Client: The target is ribosome-binding factor A from Lactobacillus acidophilus.

Target sequence: MKHRVGRVEGEILRELTKILRKDIRDPRLSEVTITAVECTNDLSYATIYYSLLTEDAEKEKEVQEGLDKAKGMMRHLLGQTLTVYKVPELIFKRDNSVKYGSKIDRLIAEVKKQDAERASK

Starting binder: SEVAAFLAQLEEIFRRTLERGDPFFPIIFEQLFLSAVRFGREHGVLGRMLDFMEEWMRILFRILGPEGRDPEARRERRRYERRFRRLRAAQ

The predicted pose of the binder on its target:
């Protein structure tokens, strides 16, 4: 069983992803992908990490502004679906983590090798 | 090029997902899948996007997926397999 906070974070990630797809009509936010959620233990705050599929700095700025403008509505909609006693305040941050794990690179290469061997034999 | 940059961004997100070991990776994958299909249609490269996404689906589910113990992850994998076939058949 995962951490109690981990289950809440997963629920928030799932529900906000649905809200962004279904309920938010701002075209600036159409390519936002929520990639992680971190809640405080008391559920006062949830940091919502997001990624973009662009390297355009101007579009990055527009997305952050759009999320900040829409966060009240998103929190309200989230409160209609969450199964916990409290709806956290939302803090949107761009996900810029760039750590490389040599183990992960090795695992990726092994999967690709196995797939290529299957296709070639 | 714009296609290469888009693929690089997708790969970066997939690598971060693997590094985190996030049990919610199917939700992340779904959103990226929808974006890749849209991008592929708009830029006339849907086949290329589907090939890329199918490869990463196999990688993600192989590395992060349970050994058949998470019914939701298995249902998501099978849904994607059907969606890939359908999208390719419509080309």
């Amino acid at each position: 069983m995962k951490h109690r906070v981990g289950r809440v974070e997963g629920e928030i990630l799932r529900e906000l992803t649905k809200i962004l797809r279904k309920d938010i009509r701002d075209p600036r936010l159409s390519e936002v992908t929520i990639t992680a959620v971190e809640c405080t233990n008391d559920l006062s705050y949830a940091t919502i990490y997001y990624s973009l599929l662009t390297e355009d700095a101007e579009k990055e700025k527009e997305v952050q502004e759009g999320l900040d403008k829409a966060k009240g509505m998103m929190r309200h909609l989230l409160g209609q679906t969450l199964t916990v006693y409290k709806v956290p305040e939302l803090i949107f941050k761009r996900d810029n983590s760039v750590k490389y794990g040599s183990k992960i690179d090795r695992l990726i290469a092994e999967v690709k090798k196995q797939d290529a061997e299957r296709a070639s034999k | 090029s714009e296609v290469a940059a888009f693929l690089a961004q997708l790969e970066e997100i997939f690598r971060r997902t693997l590094e985190r070991g996030d049990p919610f990776f199917p939700i992340i994958f779904e959103q990226l899948f929808l974006s890749a299909v849209r991008f592929g249609r708009e830029h006339g490269v849907l086949g290329r996007m589907l090939d890329f996404m199918e490869e990463w689906m196999r990688i993600l589910f192989r590395i992060l997926g349970p050994e058949g113990r998470d019914p939701e992850a298995r249902r998501e994998r099978r849904r994607y397999e059907r969606r890939f076939r359908r999208l390719r058949a419509a080309q």

Consultant: All the structures and outcomes here are computed predictions, not laboratory measurements.

Client: If we swap in Phe6Arg, Phe24Tyr and Ser35Ile, does the binder hold onto the target any differently?

Consultant: Yes, it is predicted to lose hold. Arg6 adds a salt bridge to target Glu31, while Ile35 trades a hydrogen bond to that glutamate for packing against it and Leu53. Tyr24 rests on target Gly10, as phenylalanine did. Binder Arg38 loses its bridge to Glu31 and binder Leu32 leaves Leu53, which may outweigh the gains. The starting design remains the current lead.

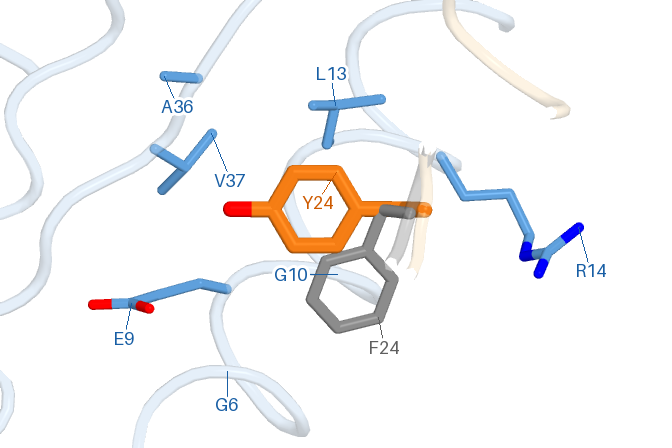
Phe24Tyr is shown near target Gly10 and Leu13, with the old side chain gray, the new one orange and target residues blue. The close-ups each come from a single predicted structure, whose polar contacts are dashed; some don't hold up in repeat predictions, and the text doesn't count them.

Client: Do Glu19Trp, Asp22Leu and Gln31Tyr tighten or loosen the modelled complex?

Consultant: They loosen it greatly. Trp19 lies against target Lys99 and Tyr100 but lacks the glutamate's hydrogen bond to the Gly101 backbone. Leu22 packs against target Leu13 and Thr35, and Tyr31 moves from Thr17 toward Arg21 and Thr33. Binder Ile27, Ile28 and Ile63 each lose packing, so the added bulk may disturb the fit.

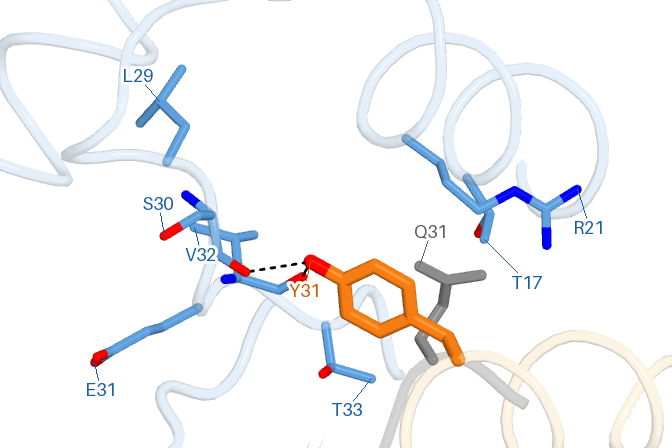
Gln31Tyr is shown with target Thr17, Arg21 and Thr33.

Client: Is the Gln9Arg, Phe24Tyr and Ser35Ile variant a poorer binder than the current lead?

Consultant: No, it is predicted to bind better, and all three replacements carry forward. Arg9, in the first helix, exchanges a hydrogen bond to target Glu55 for one to the Leu52 backbone. Tyr24 now reaches target Leu13, and Ile35 packs against Glu31 and Leu53. Those two were also in the first variant, so the difference lies in adding Arg9, keeping Phe6, or both.

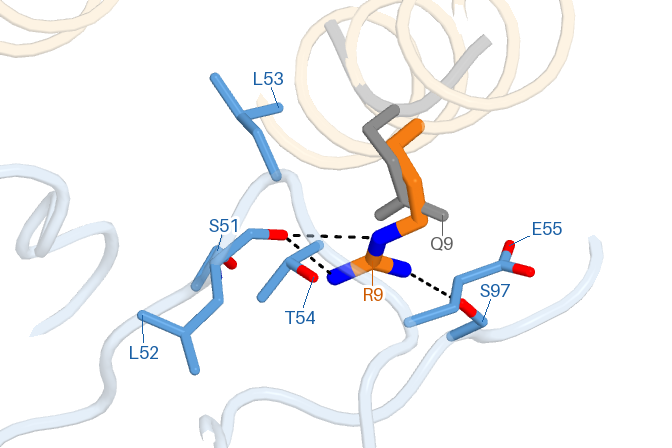
Gln9Arg is shown with target Leu52, Leu53 and Glu55.

Client: Do Ile13Leu and Asp22Asn change the binder's hold?

Consultant: Yes, its predicted hold is much weaker. Leu13 meets target Ser51 and Leu53 just as isoleucine did, and Asn22, in the binder's loop, gains a hydrogen bond to the Thr35 backbone. Elsewhere, binder Leu34 leaves target Arg21 and binder Glu55 loses its salt bridge to Lys112. The contacts at the replaced positions don't explain the drop.

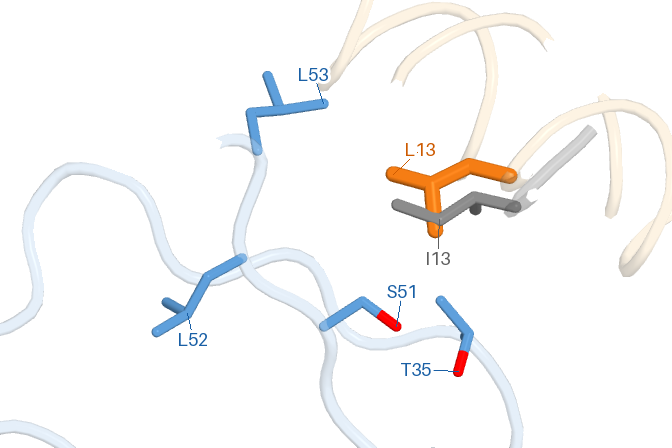
Ile13Leu is shown with target Thr35, Ser51 and Leu53.

Client: Does Ile13Leu with Leu34Asp tighten or loosen the complex?

Consultant: The modelled complex is far looser. Leu13 again keeps the same partners. Asp34, in the second helix, replaces packing on target Arg21 with a salt bridge, but binder Glu12 ends up near target Glu55, a like charge. Exposed salt bridges often gain little over contact with water, so this may be a poor trade.

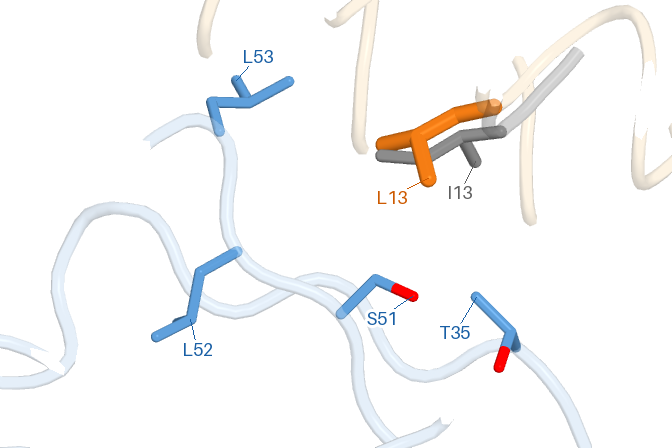
Ile13Leu is shown beside target Ser51, Leu52 and Leu53.

Client: Is the variant with Leu10Met and Ile13Leu a poorer binder?

Consultant: Yes, a poorer one by prediction. Met10 still packs on target Leu53, and Leu13 on Ser51 and Leu53. Binder Arg9 gains a bridge to target Glu55, though binder Glu12 again approaches that acid. Leucine at 13 has now lost with three different companions, which suggests isoleucine's shape fits better without isolating the effect.

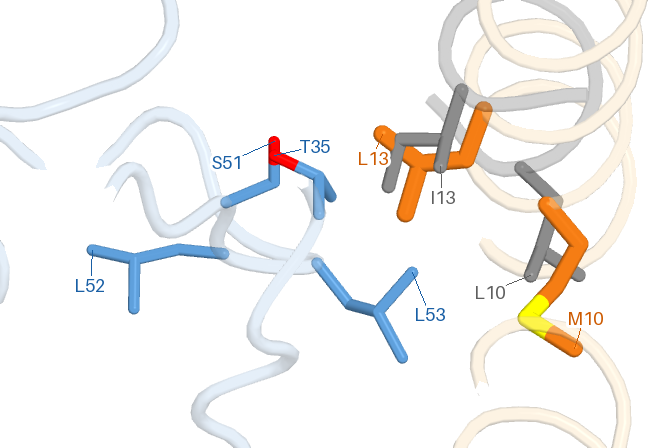
Leu10Met and Ile13Leu are shown with target Ser51 and Leu53.

Client: If we swap in Leu10Phe and Arg38Lys, does the binder hold on differently?

Consultant: Yes, it is expected to lose much of its hold. Phe10 takes over leucine's contact with target Leu53, while binder Ile13 loses its own, perhaps crowded out by the ring. Arg38 only grazed target Ser30 and Glu31, and Lys38 just brushes Ser30.

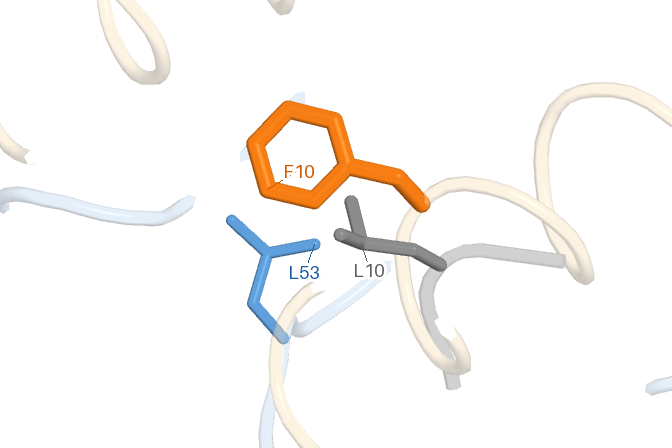
Leu10Phe is shown with target Leu53.

Client: What do Glu30Arg and Arg38Asp do to the modelled complex?

Consultant: They loosen it markedly. Both old side chains were at the fringe, Glu30 by target Arg21 and Arg38 by Ser30 and Glu31, and neither replacement finds a stable partner. Each reversal puts a like charge near a charged target residue, so repulsion is plausible even without close contact.

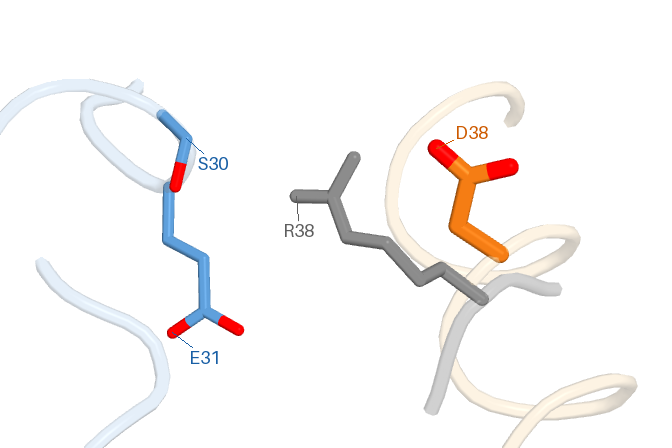
Arg38Asp is shown with target Ser30 and Glu31.

Client: Is the Arg15Lys and Leu32Lys variant poorer than the current lead?

Consultant: Yes, it is predicted to be far poorer, and its placement is too uncertain to describe new contacts. Arg15 had bridged to target Asp105 and lain against Tyr100 and Ile108, while Leu32 packed on Thr33 and Leu53. Burying a charge at 32 could be costly, but the loss of arginine may matter too.

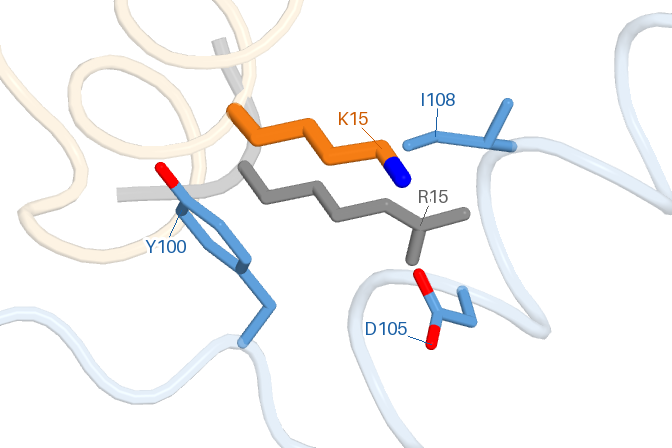
Arg15Lys is shown with target Tyr100, Asp105 and Ile108.

Client: With Phe6Arg and Ile27Asp, does the hold change?

Consultant: Yes, the binder is predicted to hold on better, so both join the current lead. Arg6 keeps the contact with target Leu53 and adds a salt bridge to Glu31. Asp27 gives up target Thr17 but stays against Leu13 and Arg14, now pairing with the arginine's charge. Complementary charges probably help, although Arg6 was also in the first, weaker variant, so it guarantees nothing.

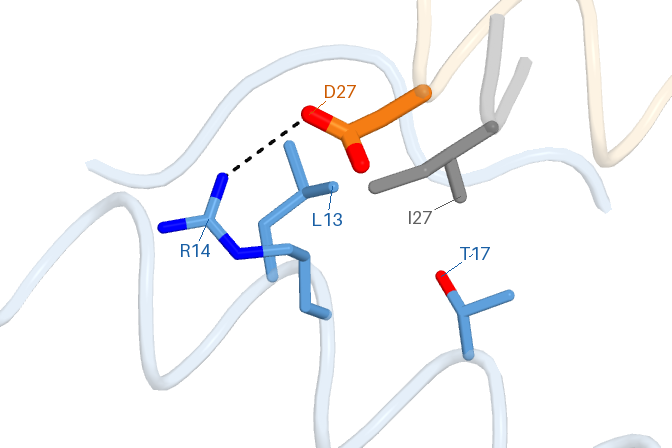
Ile27Asp is shown with target Leu13, Arg14 and Thr17.

Client: Do Glu19Tyr and Arg58Trp tighten or loosen the complex?

Consultant: They loosen it in the model. Tyr19 preserves packing on target Tyr100 and Ile104 but loses the hydrogen bond to the Gly101 backbone. Trp58, in the third helix, removes a positive charge near target Arg118, yet only skims Val111 and Asp115. That relief apparently fails to offset the costs.

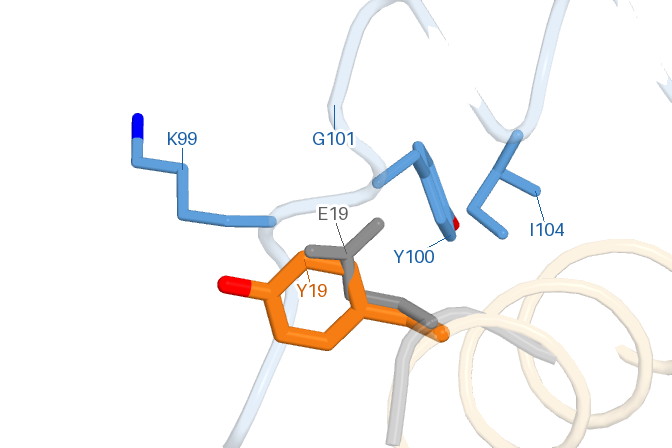
Glu19Tyr is shown with target Tyr100, Gly101 and Ile104.

Client: Is the Arg16Ser and Asp22Asn variant a poorer binder?

Consultant: No, it is a better predicted binder and becomes the current lead. Ser16 simply sits against target Ser97, giving up arginine's salt bridge to Asp95 and hydrogen bonds to Ser51 and the Asp95 and Asn96 backbone. Binder Arg20 now packs on Val98, perhaps using the freed space. Asn22 bonds to the target's Thr35 backbone, which aspartate hardly reached. It did so in the weaker Ile13Leu variant too, so that bond alone doesn't ensure a gain.

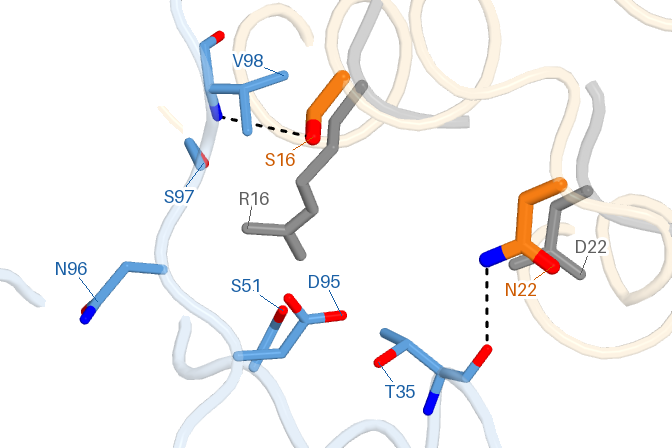
Arg16Ser and Asp22Asn are shown with target Thr35, Asp95, Ser97 and Val98.

Client: If we swap in Tyr24Asp and Arg38Glu, is the hold any different?

Consultant: Yes, the predicted hold falls sharply, and no reliable binding arrangement emerges. Tyr24 had packed on target Leu13 and Ala36 and bonded to the Val37 backbone, while Arg38 bonded to the Ser30 backbone. Aspartate probably suits that nonpolar patch badly, and Glu38 may repel target Glu31.

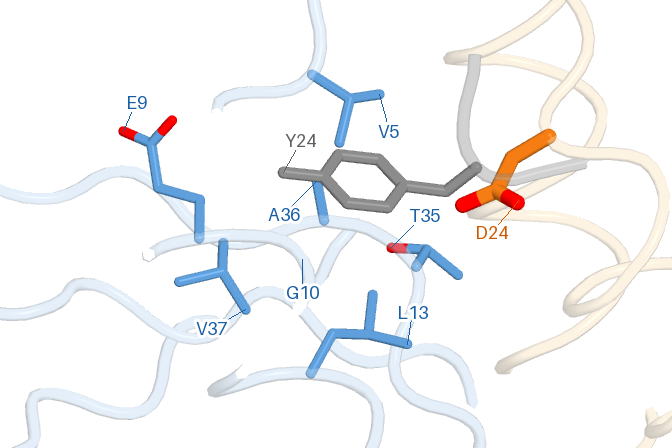
Tyr24Asp is shown with target Leu13, Ala36 and Val37, with the variant laid onto the earlier design's pose.

Client: Do Arg15Trp and Glu19Phe make the modelled complex tighter or looser?

Consultant: Much looser. Trp15 still meets target Tyr100 and Ile108 but sacrifices the hydrogen bond to Tyr100 and the bridge to Asp105. Phe19 shifts from target Val98 and Tyr100 to lie on Ile104 and Ile108, both of which binder Leu18 loses. The rings seem to displace good packing while removing polar pairings.

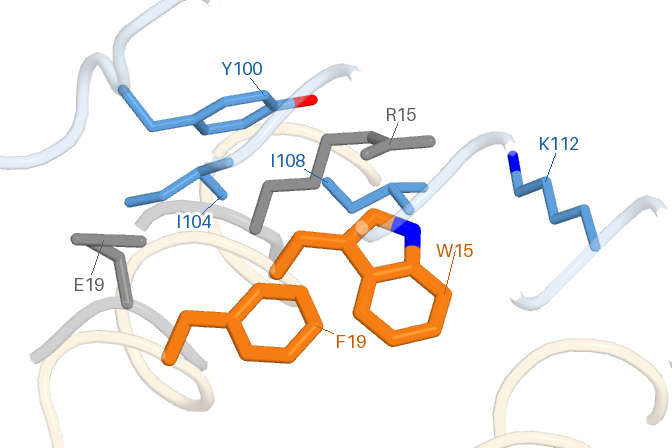
Arg15Trp and Glu19Phe are shown with target Tyr100, Ile104 and Ile108, with the old binder laid onto the new pose.

Client: Is the Arg6Ile and Tyr24Asn variant poorer than the current lead?

Consultant: Yes, it is expected to bind less well. Ile6 retains target Leu53 but cannot pair with Glu31. Asn24 stays by target Leu13, loses Ala36, and bonds to the backbone at Thr35 instead of Val37. Either the missing charge or the smaller loop side chain could be responsible.

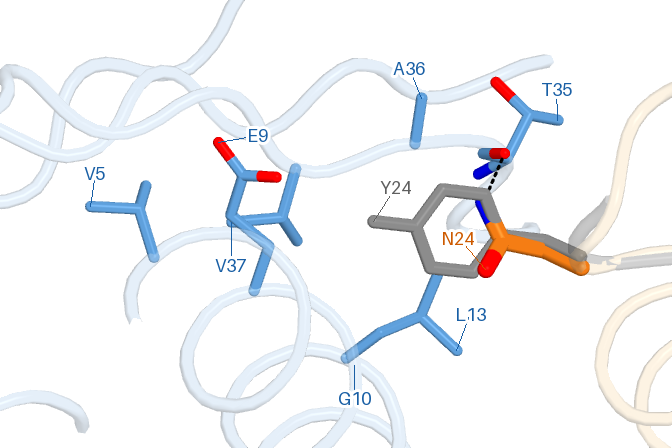
Tyr24Asn is shown with target Leu13, Thr35, Ala36 and Val37.

Client: Do Arg6Phe, Arg9Gln and Asp27Ile alter the hold?

Consultant: Yes, the binder loses a great deal of predicted hold. These restore the starting residues, removing salt bridges to target Glu31, Glu55 and Arg14, respectively. Phe6 and Gln9 still touch Leu53, Gln9 hydrogen-bonds to Glu55, and Ile27 regains Thr17. That seems a poor substitute for the charge pairs as a group.

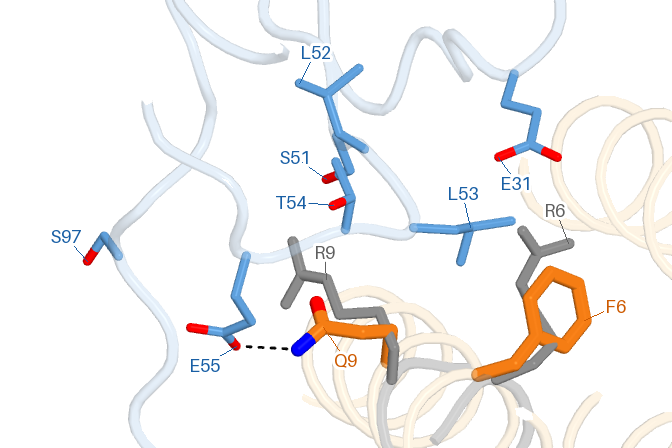
Arg6Phe and Arg9Gln are shown with target Glu31, Leu53 and Glu55.

Client: Do Ser16Leu and Ile28Val tighten or loosen things?

Consultant: They loosen the modelled complex. Leu16 adds contact with target Asp95 to that with Ser97, while binder Arg20 loses Val98, as it lacked that contact with arginine at 16. This fits a preference for a small residue there. However, Val28 is smaller than isoleucine and may cover target Thr35 less well, though it keeps the contact.

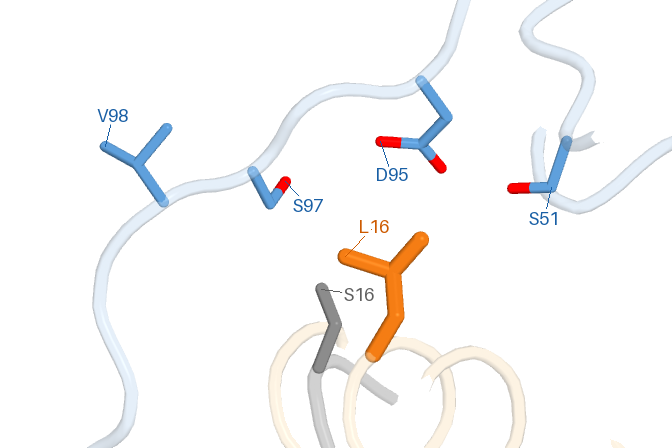
Ser16Leu is shown with target Asp95, Ser97 and Val98.

Client: Is the Arg6Phe, Glu19Phe and Asn22His variant a poorer binder?

Consultant: Yes, far poorer in the prediction. Phe6 drops the bridge to target Glu31, Phe19 keeps Tyr100 and Ile104 but loses Val98, and His22 lacks the backbone bond to Thr35. Binder Arg9 also loses its bridge to target Glu55, so the damage may be spread over several sites.

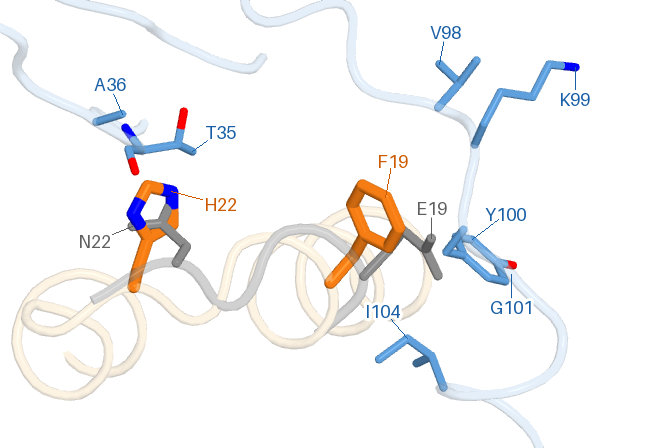
Glu19Phe and Asn22His are shown with target Thr35, Val98, Tyr100 and Ile104.

Client: If we swap in Arg6Met and Ile63Val, does the binder hold on differently?

Consultant: Yes, its predicted hold weakens. Met6 keeps target Leu53 without the bridge to Glu31. Ile63, in the third helix, packed against target Leu107, Ile108 and Val111, whereas the shorter valine scarcely reaches Val111. Both losses are plausible causes.

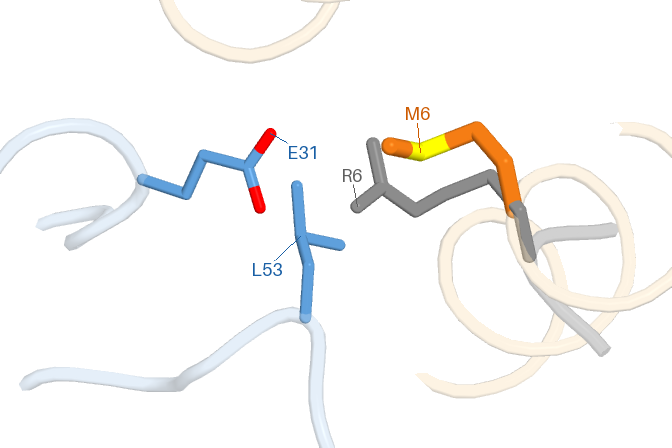
Arg6Met is shown with target Glu31 and Leu53.

Client: Which design is best overall?

Consultant: The one carrying Phe6Arg, Gln9Arg, Arg16Ser, Asp22Asn, Phe24Tyr, Ile27Asp and Ser35Ile. It is predicted to bind far better than the start, with a confidently modelled interface.

Final sequence: SEVAARLARLEEIFRSTLERGNPYFPDIFEQLFLIAVRFGREHGVLGRMLDFMEEWMRILFRILGPEGRDPEARRERRRYERRFRRLRAAQ

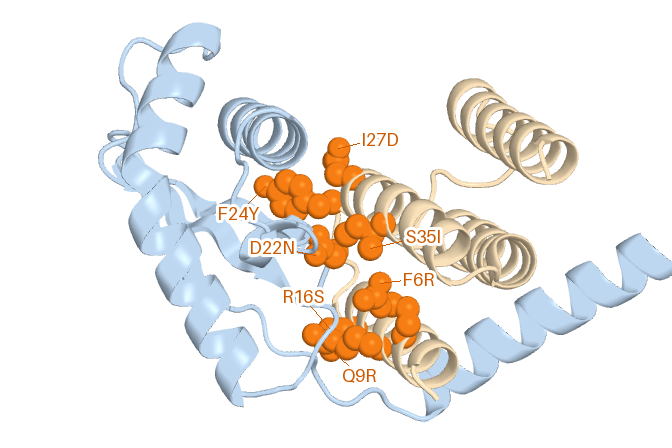
The whole final complex is shown with the target pale blue, the binder pale orange and side chains that differ from the start as orange spheres.

Client: What does this target want from a binder?

Consultant: The predictions favor well-fitted nonpolar packing flanked by complementary charges, though replacements came in groups, so individual preferences are inferences. Binder Leu10, Ile13, Leu32 and Ile35 cover the region around target Thr33, Ser51 and Leu53. Binder Leu18, Trp56, Ile59 and Ile63 cover the target helix running through Ile104, Ile108 and Val111.

Around these patches, the predictions favor binder arginines at 6, 9, 15 and 20, facing target Glu31, Glu55, Asp105 and Asp95, and aspartate at 27 facing Arg14. They also favor a small residue at 16, and Asn22 and Tyr24 bonding to the target strand's backbone at Thr35 and Val37.

They argue against aromatic rings at 19, leucine at 13, acids at 38, new charges at 24 or 32, and shortening Ile63. Extra contacts alone are no assurance of better predicted binding, especially when a bulkier side chain costs its neighbors theirs.